Designing a minibinder for a cupin type-2 domain-containing protein

Target sequence: MQVVTLKDIPDLPVEGAAVPIEGYTGQVARSRQTIIQPGDSENYNCSVVNFSQGCTTGWHTHNCDQILVVVSGSGMVANEHEEKEINVGDVVQIKAGERHWHGAKADTTMGHITITLVGSQATWG

Starting binder: QLFSNEELMRLAGELMRRAASAPRDEARRMMLGFQRFVREQFRARGESEEEARAFMVQVMALMDD

Modelled complex:
């Protein structure tokens, strides 16, 4: 059993991870705080993803469900049918195969916990 | 054979593409197997468990948003 305090986790830039993402502003768009270290769970990935001001993902899908929990700032999430503002305390479920994007609003940053299954993969486009 | 970090990252990219279209249980096994392979590579190169975990954090950053 572990208890993790988010403010104590190092927030590290995502380096070398830049696959061109349609709709992303690109450079230094996000940073990451690892909650569950690789190898410490056979079932779940868990981290905080922090978006720079106005930065979003491009359109993509995942091969399994994804849960986002907003912990700082404010942002947007969208699928092909709707766009929604998300704020601290909001929980987002994105289903496997659902095309979506999310990120920070133009005038703020946004941080969220992401919970996925081991083996989860994004497909961009 | 010992793999450099660049070669391991390229292999991770190929693995992620295969896993994206695989059945869920197979995708999970592929990722767990890759994590073990990376740990073994770092150990064989004389590098620490912490360095192997830091590498895997970078790989996982490609998968999460």
């Amino acid at each position: 059993m572990q208890v993790v305090t988010l403010k104590d986790i190092p927030d590290l830039p995502v380096e070398g991870a830049a696959v061109p993402i349609e709709g992303y502003t690109g450079q230094v768009a996000r940073s990451r705080q690892t909650i569950i270290q690789p190898g410490d769970s056979e079932n779940y990935n868990c981290s905080v993803v922090n978006f720079s001001q106005g930065c979003t993902t491009g359109w993509h899908t995942h091969n399994c469900d994804q849960i986002l929990v907003v912990v700082s700032g404010s942002g947007m999430v969208a699928n092909e049918h709707e766009e929604k503002e998300i704020n601290v305390g909001d929980v987002v479920q994105i289903k496997a195969g659902e095309r979506h994007w999310h990120g920070a609003k133009a005038d703020t940053t946004m941080g969220h916990i992401t919970i996925t299954l081991v083996g989860s993969q994004a497909t961009w486009g | 054979q010992l793999f450099s970090n660049e070669e391991l990252m390229r292999l991770a990219g190929e693995l992620m593409r295969r896993a994206a279209s695989a059945p869920r249980d197979e995708a999970r096994r592929m990722m767990l197997g890759f994590q073990r392979f990376v740990r073994e590579q770092f150990r064989a190169r004389g590098e620490s468990e912490e360095e192997a975990r830091a590498f895997m954090v970078q790989v996982m950053a490609l998968m999460d948003d």

Every structure and outcome here comes from computer modelling, with nothing measured at the bench.

1. What does M16R do in the binder's first helix, where methionine rests against target Q121? Prediction: binding is about the same. Arginine only grazes target Q121, A122 and W124, apparently offering no advantage over methionine. The starting binder remains the working design.

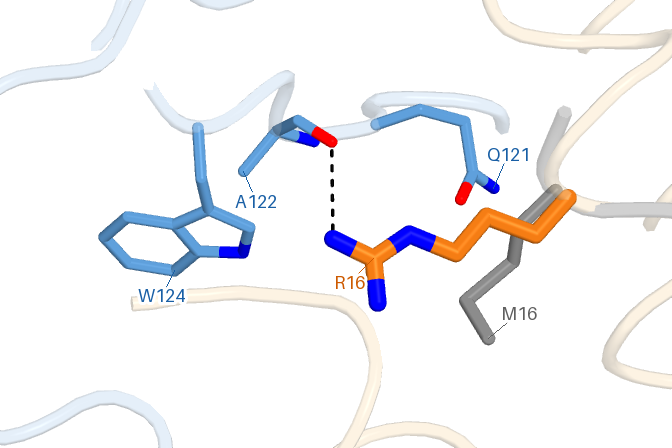
M16R near target Q121, A122 and W124, with the old side chain gray, the new one orange and target residues blue. Only one of the repeated predictions is pictured each time, with dashes for its possible hydrogen bonds; a bond that most other predictions lack is treated as absent in the text.

2. In helix 3, binder A61 touches target V14 and makes a backbone hydrogen bond to target R30. How does A61R fare? Prediction: the mutation impairs binding and is dropped. No reliable pose emerges, but a long, charged side chain may be hard to fit beside the hydrophobic valine.

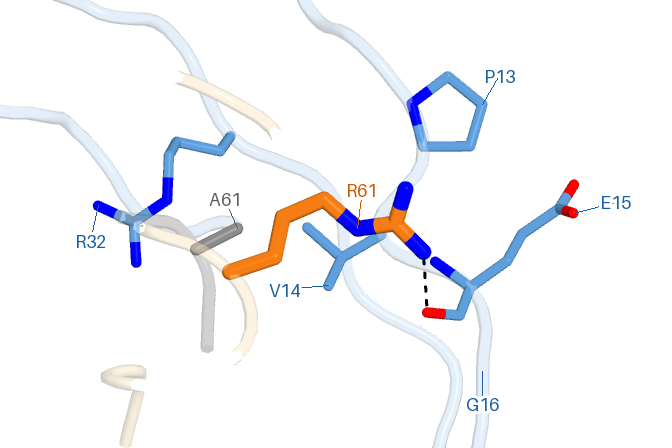
A61R with target V14, E15 and R32.

3. What happens when R28I, M60F and L62F are combined? Binder R28 forms a salt bridge and a hydrogen bond with target E42 and touches V118; M60 contacts target P38 and N45, and L62 target A17. Prediction: binding is severely impaired, and the variant is set aside. Its pose is uncertain, so lost polar contacts and crowding by the rings are only possible explanations.

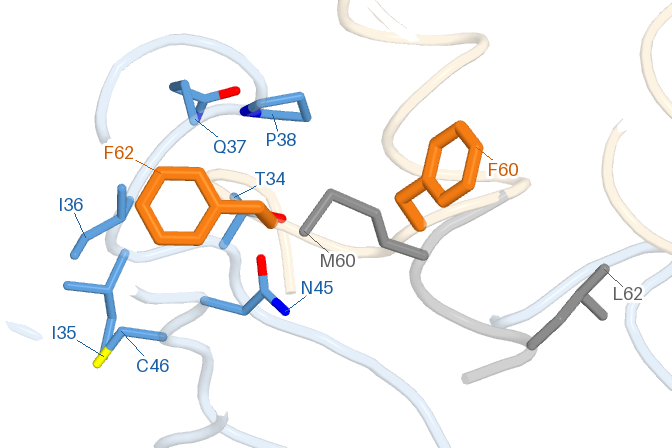
L62F and M60F laid onto the earlier pose, near target T34, P38 and N45.

4. The binder's last residue, D65, touches target T57 and hydrogen-bonds to H60, H62 and Q66. What if D65K reverses its charge? Prediction: this variant impairs binding and is not kept. The model cannot place it with confidence, though a positive charge may be unwelcome near target R30.

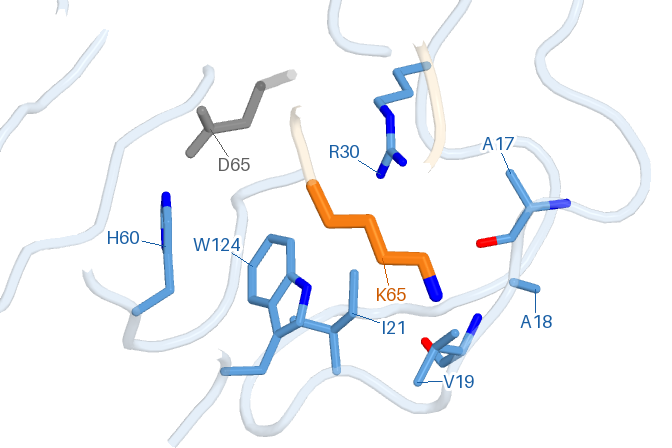
D65K laid onto the earlier pose, near target R30, H60 and W124.

5. Binder Q35, in helix 2, brushes target P38 and G39, while D64 hydrogen-bonds to target T116. What follows from Q35Y with D64N? Prediction: the pair improves binding and enters the working design. Tyrosine lies against P38 and G39, a surface suited to a flat ring. Asparagine keeps the T116 bond and adds a backbone bond to target Q66. Binder D65 gains salt bridges to target R30 and R32, while R53 loses one to target D40. Neither mutation can be credited alone.

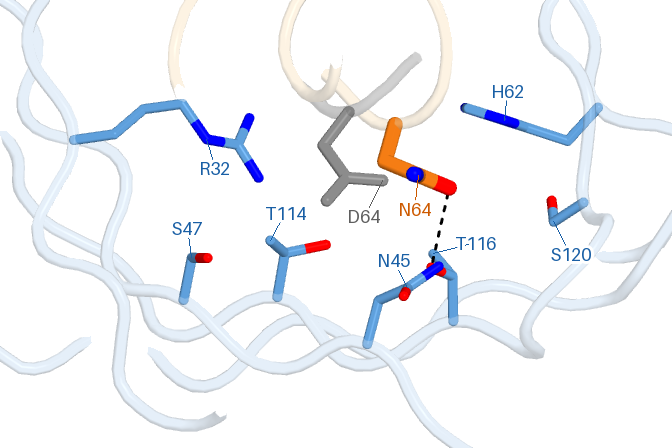
D64N among target N45, T116 and S120.

6. Binder A61 still sits against target V14. What is the effect of A61V? Prediction: binding improves, and valine is carried forward. It reaches both target V14 and R32, while new hydrogen bonds join binder M16 to target Q121 and binder N64 to target S120. A compact hydrophobic group probably fills space that alanine leaves open and arginine fits poorly.

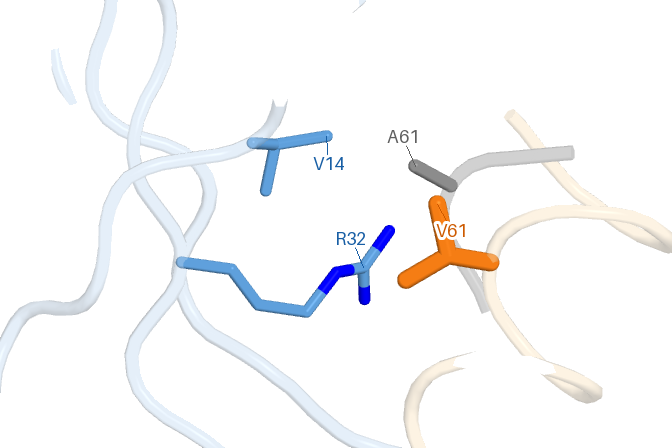
A61V with target V14 and R32.

7. How does M60N change matters in helix 3, where methionine lies against target P38 and N45? Prediction: it impairs binding, so methionine stays. Asparagine still touches P38 and even hydrogen-bonds to N45. That bond may not repay the cost of taking a polar group out of water and giving up methionine's nonpolar surface.

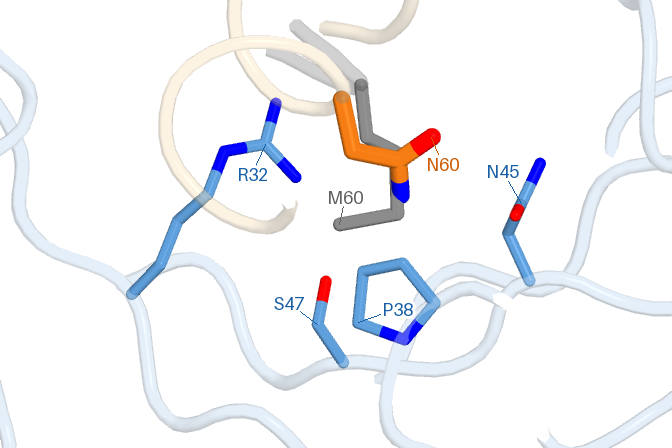
M60N with target R32, P38 and N45.

8. Binder R53, also in helix 3, leans on target Q37. Does R53Q make a difference? Prediction: binding hardly changes, and the working design keeps arginine. Glutamine makes the same contact, which suggests that a positive charge is dispensable here.

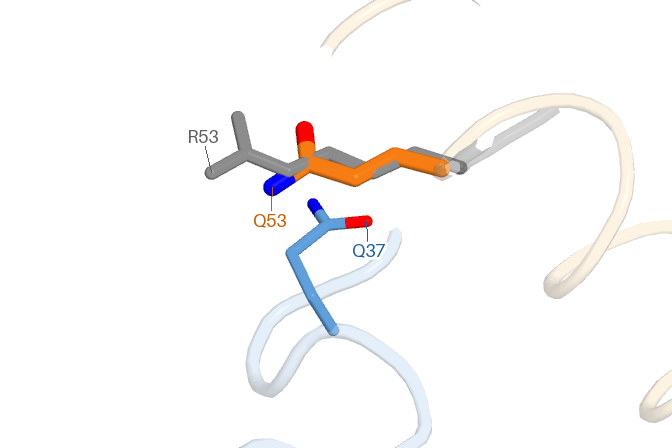
R53Q beside target Q37.

9. What do R24A, M63F and N64Y do together? Binder R24 rests on target C64 and L117. Binder M63 touches target G119 and Q121 and shares a backbone hydrogen bond with A122, while binder N64 bonds to target T116 and S120. Prediction: the variant greatly impairs binding and is discarded. Alanine makes no lasting contact, and phenylalanine only skims Q121 and A122. Tyrosine contacts G119 and S120 and bonds to the G119 backbone, but asparagine's two bonds are gone. Any of these losses could contribute.

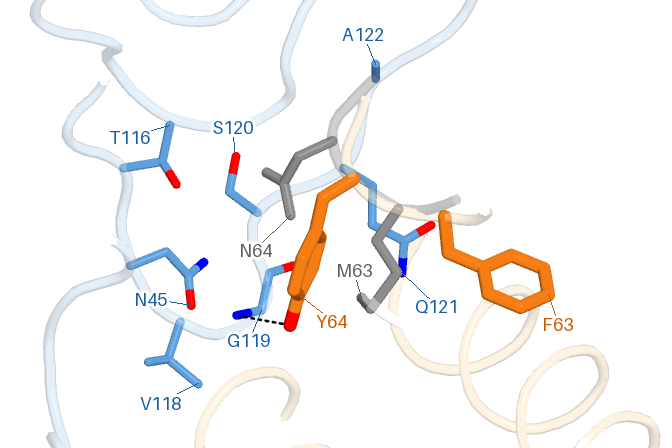
N64Y and M63F near target T116, G119, S120 and Q121.

10. In helix 2, binder R28 and L32 both touch target V118, and L32 also meets target E42. What comes of R28H with L32Y? Prediction: binding is much impaired, and neither is retained. Histidine hydrogen-bonds to the backbones of E42 and V118, while tyrosine lies along target G39, S41 and E42. Both give up nonpolar contact with V118, which may matter more than the added bonds.

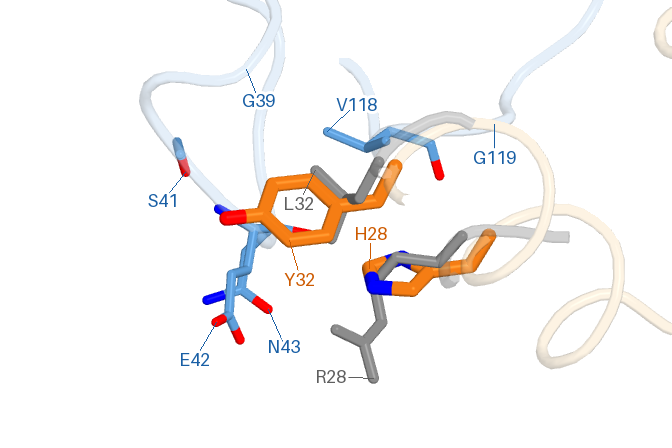
L32Y and R28H near target G39, E42 and V118.

11. Binder R28 contacts target V118, and D65 now has a salt bridge to target R32 and a backbone bond to W124. How does R28M with D65E compare? Prediction: it impairs binding sharply, leaving the working design as it is. Methionine touches V118 and target N43, and glutamate keeps the salt bridge but not the W124 bond. These modest changes do not readily explain so large a drop.

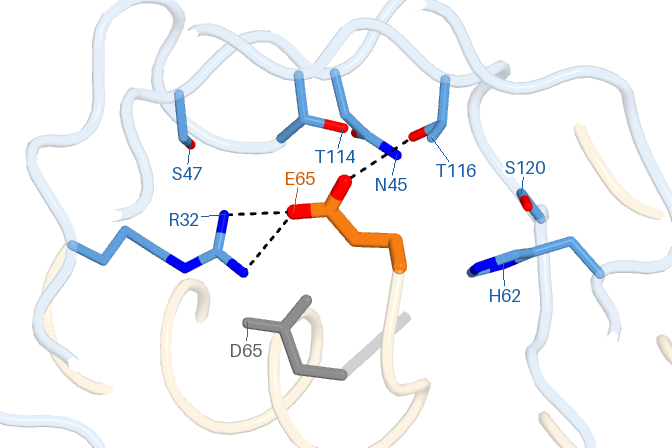
D65E near target R32, H62 and T116, with the old binder laid onto the new pose.

12. Binder M16 makes a backbone hydrogen bond to target Q121. What does M16K bring? Prediction: binding is essentially unchanged, and the mutation is not adopted. Lysine touches Q121 and bonds to the backbone of target A122, but binder M63 loses its packing against target G119 and Q121. The gains and losses may cancel.

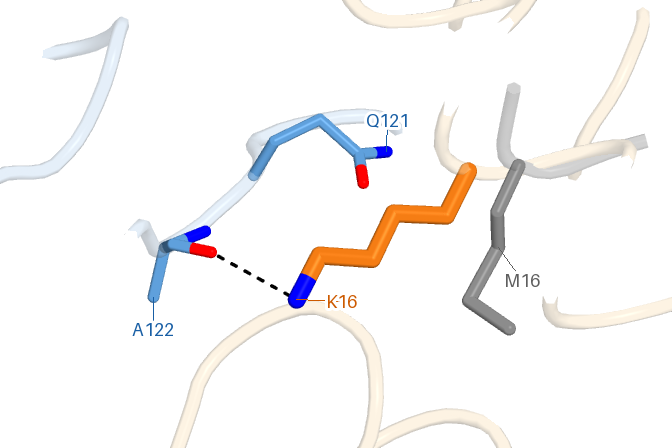
M16K with target Q121 and A122.

13. What is the result of R24P with M63P? Binder R24 contacts target C64 and L117, and M63 meets target G119, Q121 and A122. Prediction: the prolines strongly impair binding and are rejected. Position 24 loses its hold on the target, and position 63 keeps only Q121. Proline lacks a backbone NH and can distort helices, which may explain why the bond to A122 vanishes, along with those from binder M16 and N64 to target Q121 and S120.

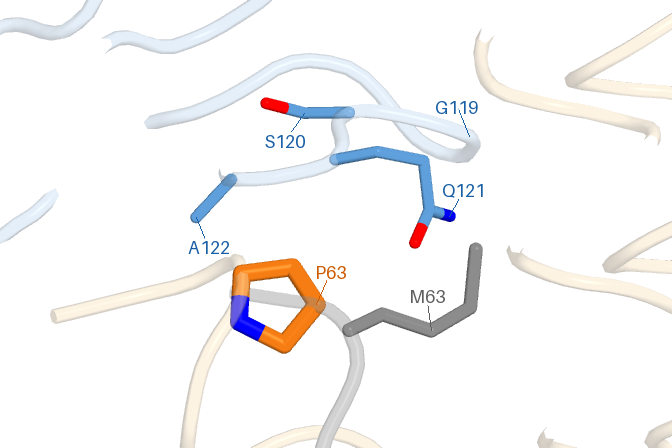
M63P beside target G119, Q121 and A122.

14. Binder A19 grazes target Q121, R39 grazes target P38 and G39, and D65 bonds to target R32 and W124. What if A19P, R39D and D65Q come together? Prediction: binding is heavily impaired, so the working design stands. Positions 19 and 39 make no stable contact, glutamine scarcely reaches R32, and binder M16 loses its Q121 bond. A proline disturbing helix 1 is one plausible cause among several.

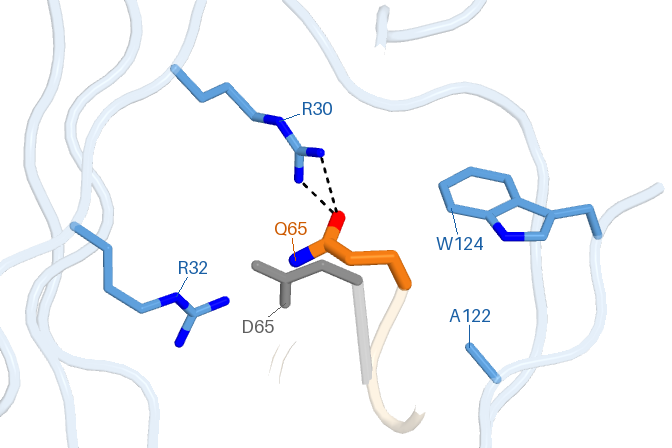
D65Q near target R30, R32 and W124.

15. Binder N5 and G13, in helix 1, have no lasting target contact, while D65 retains its bonds to target R32 and W124. How do N5D, G13H and D65G perform? Prediction: together they improve binding, and all three join the working design. Positions 5 and 13 stay off the interface, and glycine makes a backbone hydrogen bond to R32. The contacts do not explain the gain; a more adaptable tail or a steadier helix 1 might.

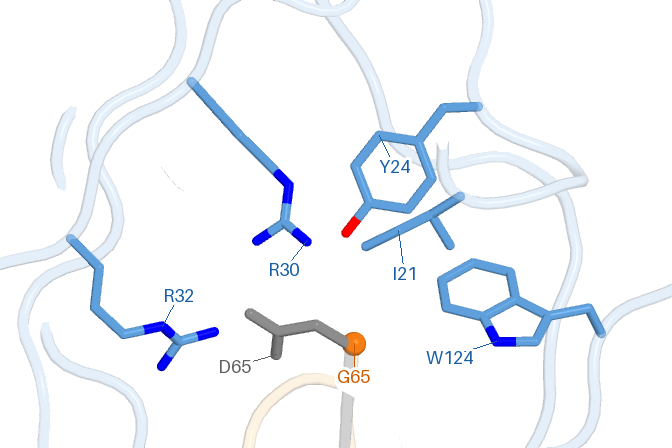
D65G near target R30, R32 and W124.

16. What about L32R, M63E and G65F? Binder L32 touches target E42 and V118, M63 meets target G119, Q121 and A122, and G65 bonds to target R32. Prediction: this variant impairs binding by a wide margin and goes no further. The new arginine bonds to the backbones of target G39 and S41 but leaves V118. Glutamate bonds to target N45, G119 and A122, and phenylalanine trades the R32 bond for contact with target W124. Replacing two hydrophobic side chains with charges may cost more than the new bonds return.

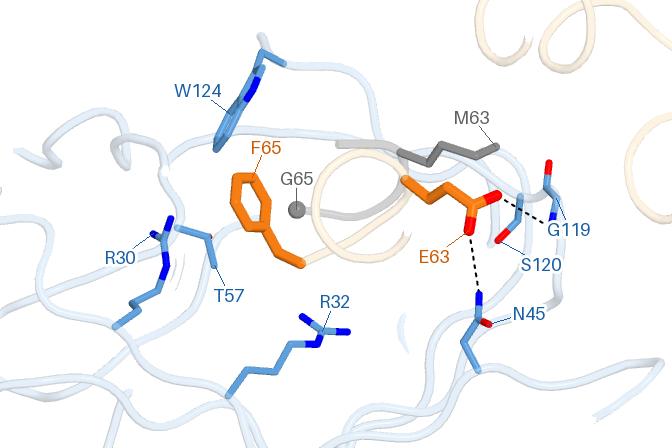
G65F and M63E near target R32, N45, G119 and W124.

17. Binder M16 touches and bonds to target Q121, Q58 has no regular partner, and M60 rests on target R32 and N45. What do M16T, Q58N and M60A yield? Prediction: binding is impaired, and none is kept. Threonine preserves only the backbone bond, asparagine stays clear of the target, and alanine touches only target P38. Lost methionine packing is a likely contributor, consistent with the M60N result.

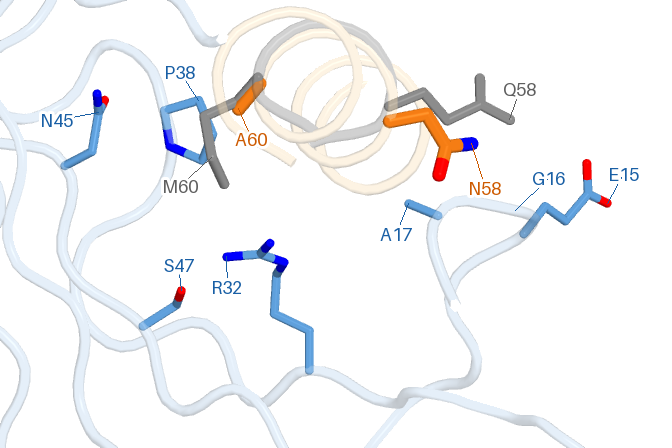
M60A and Q58N near target R32, P38 and N45.

18. Binder R24 lies against target C64 and L117 and hydrogen-bonds to the V118 backbone, while G65 bonds to target R32. What happens with R24I and G65D? Prediction: the pair impairs binding and is left out. Isoleucine touches target C64, L117 and G119 but cannot make arginine's hydrogen bond, which may account for some of the loss. Aspartate forms salt bridges with target R30 and R32, yet these do not rescue the variant.

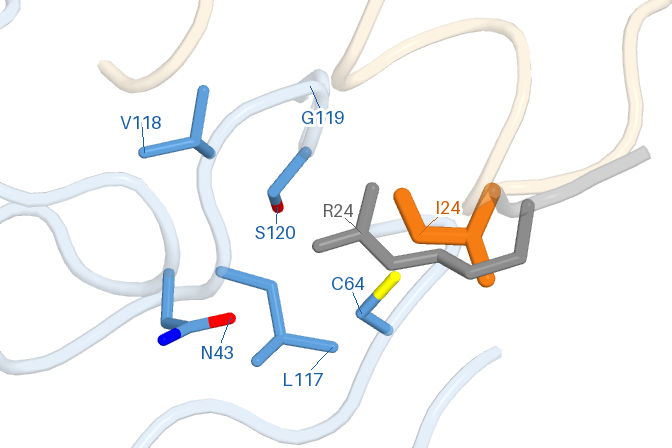
R24I with target C64, L117, V118 and G119.

The best design overall is variant 15, which carries N5D, G13H, Q35Y, A61V, D64N and D65G. Together they are predicted to improve binding greatly over the start, with a confidently modelled interface.

Final binder: QLFSDEELMRLAHELMRRAASAPRDEARRMMLGFYRFVREQFRARGESEEEARAFMVQVMVLMNG

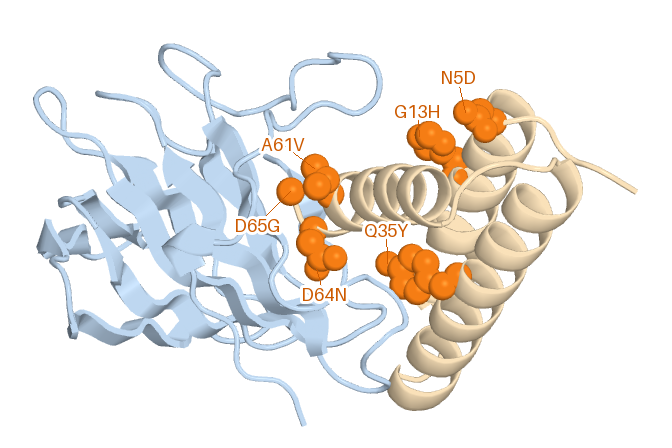
The final complex, with the target pale blue, the binder pale orange and side chains that differ from the start as orange spheres.

The predictions favor a binder that covers the target's L117 to A122 stretch and the surface around P38 with helices 2 and 3. In helix 2, they favor arginines at 24 and 28, whose long chains pack on the target while their tips bond to the backbones of target V118 and E42. Hydrophobic M31 and L32 cover target V118, and the Y35 ring lies over target P38 and G39.

In helix 3, binder M56 and V57 add nonpolar contact with target P38. Single mutations give the clearest guidance: a compact hydrophobic valine at 61 against target V14, and methionine over asparagine at 60. Binder M63 sits against target G119 and Q121, followed by a small polar N64 bonding to target S120 and a glycine whose backbone meets target R32. The preferences at 24, 28, 32, 35, 63 and 64, and for that glycine, rest on combined mutations and are less certain. Binder position 16 tolerates arginine or lysine, and 53 tolerates glutamine.

The modelled results argue against arginine at 61 and lysine at 65 and, more tentatively, against prolines in the helices or aromatic rings at 32, 60 and 63. They also discourage trading nonpolar packing for extra hydrogen bonds or salt bridges, since several variants gain such bonds and are still predicted to bind less well.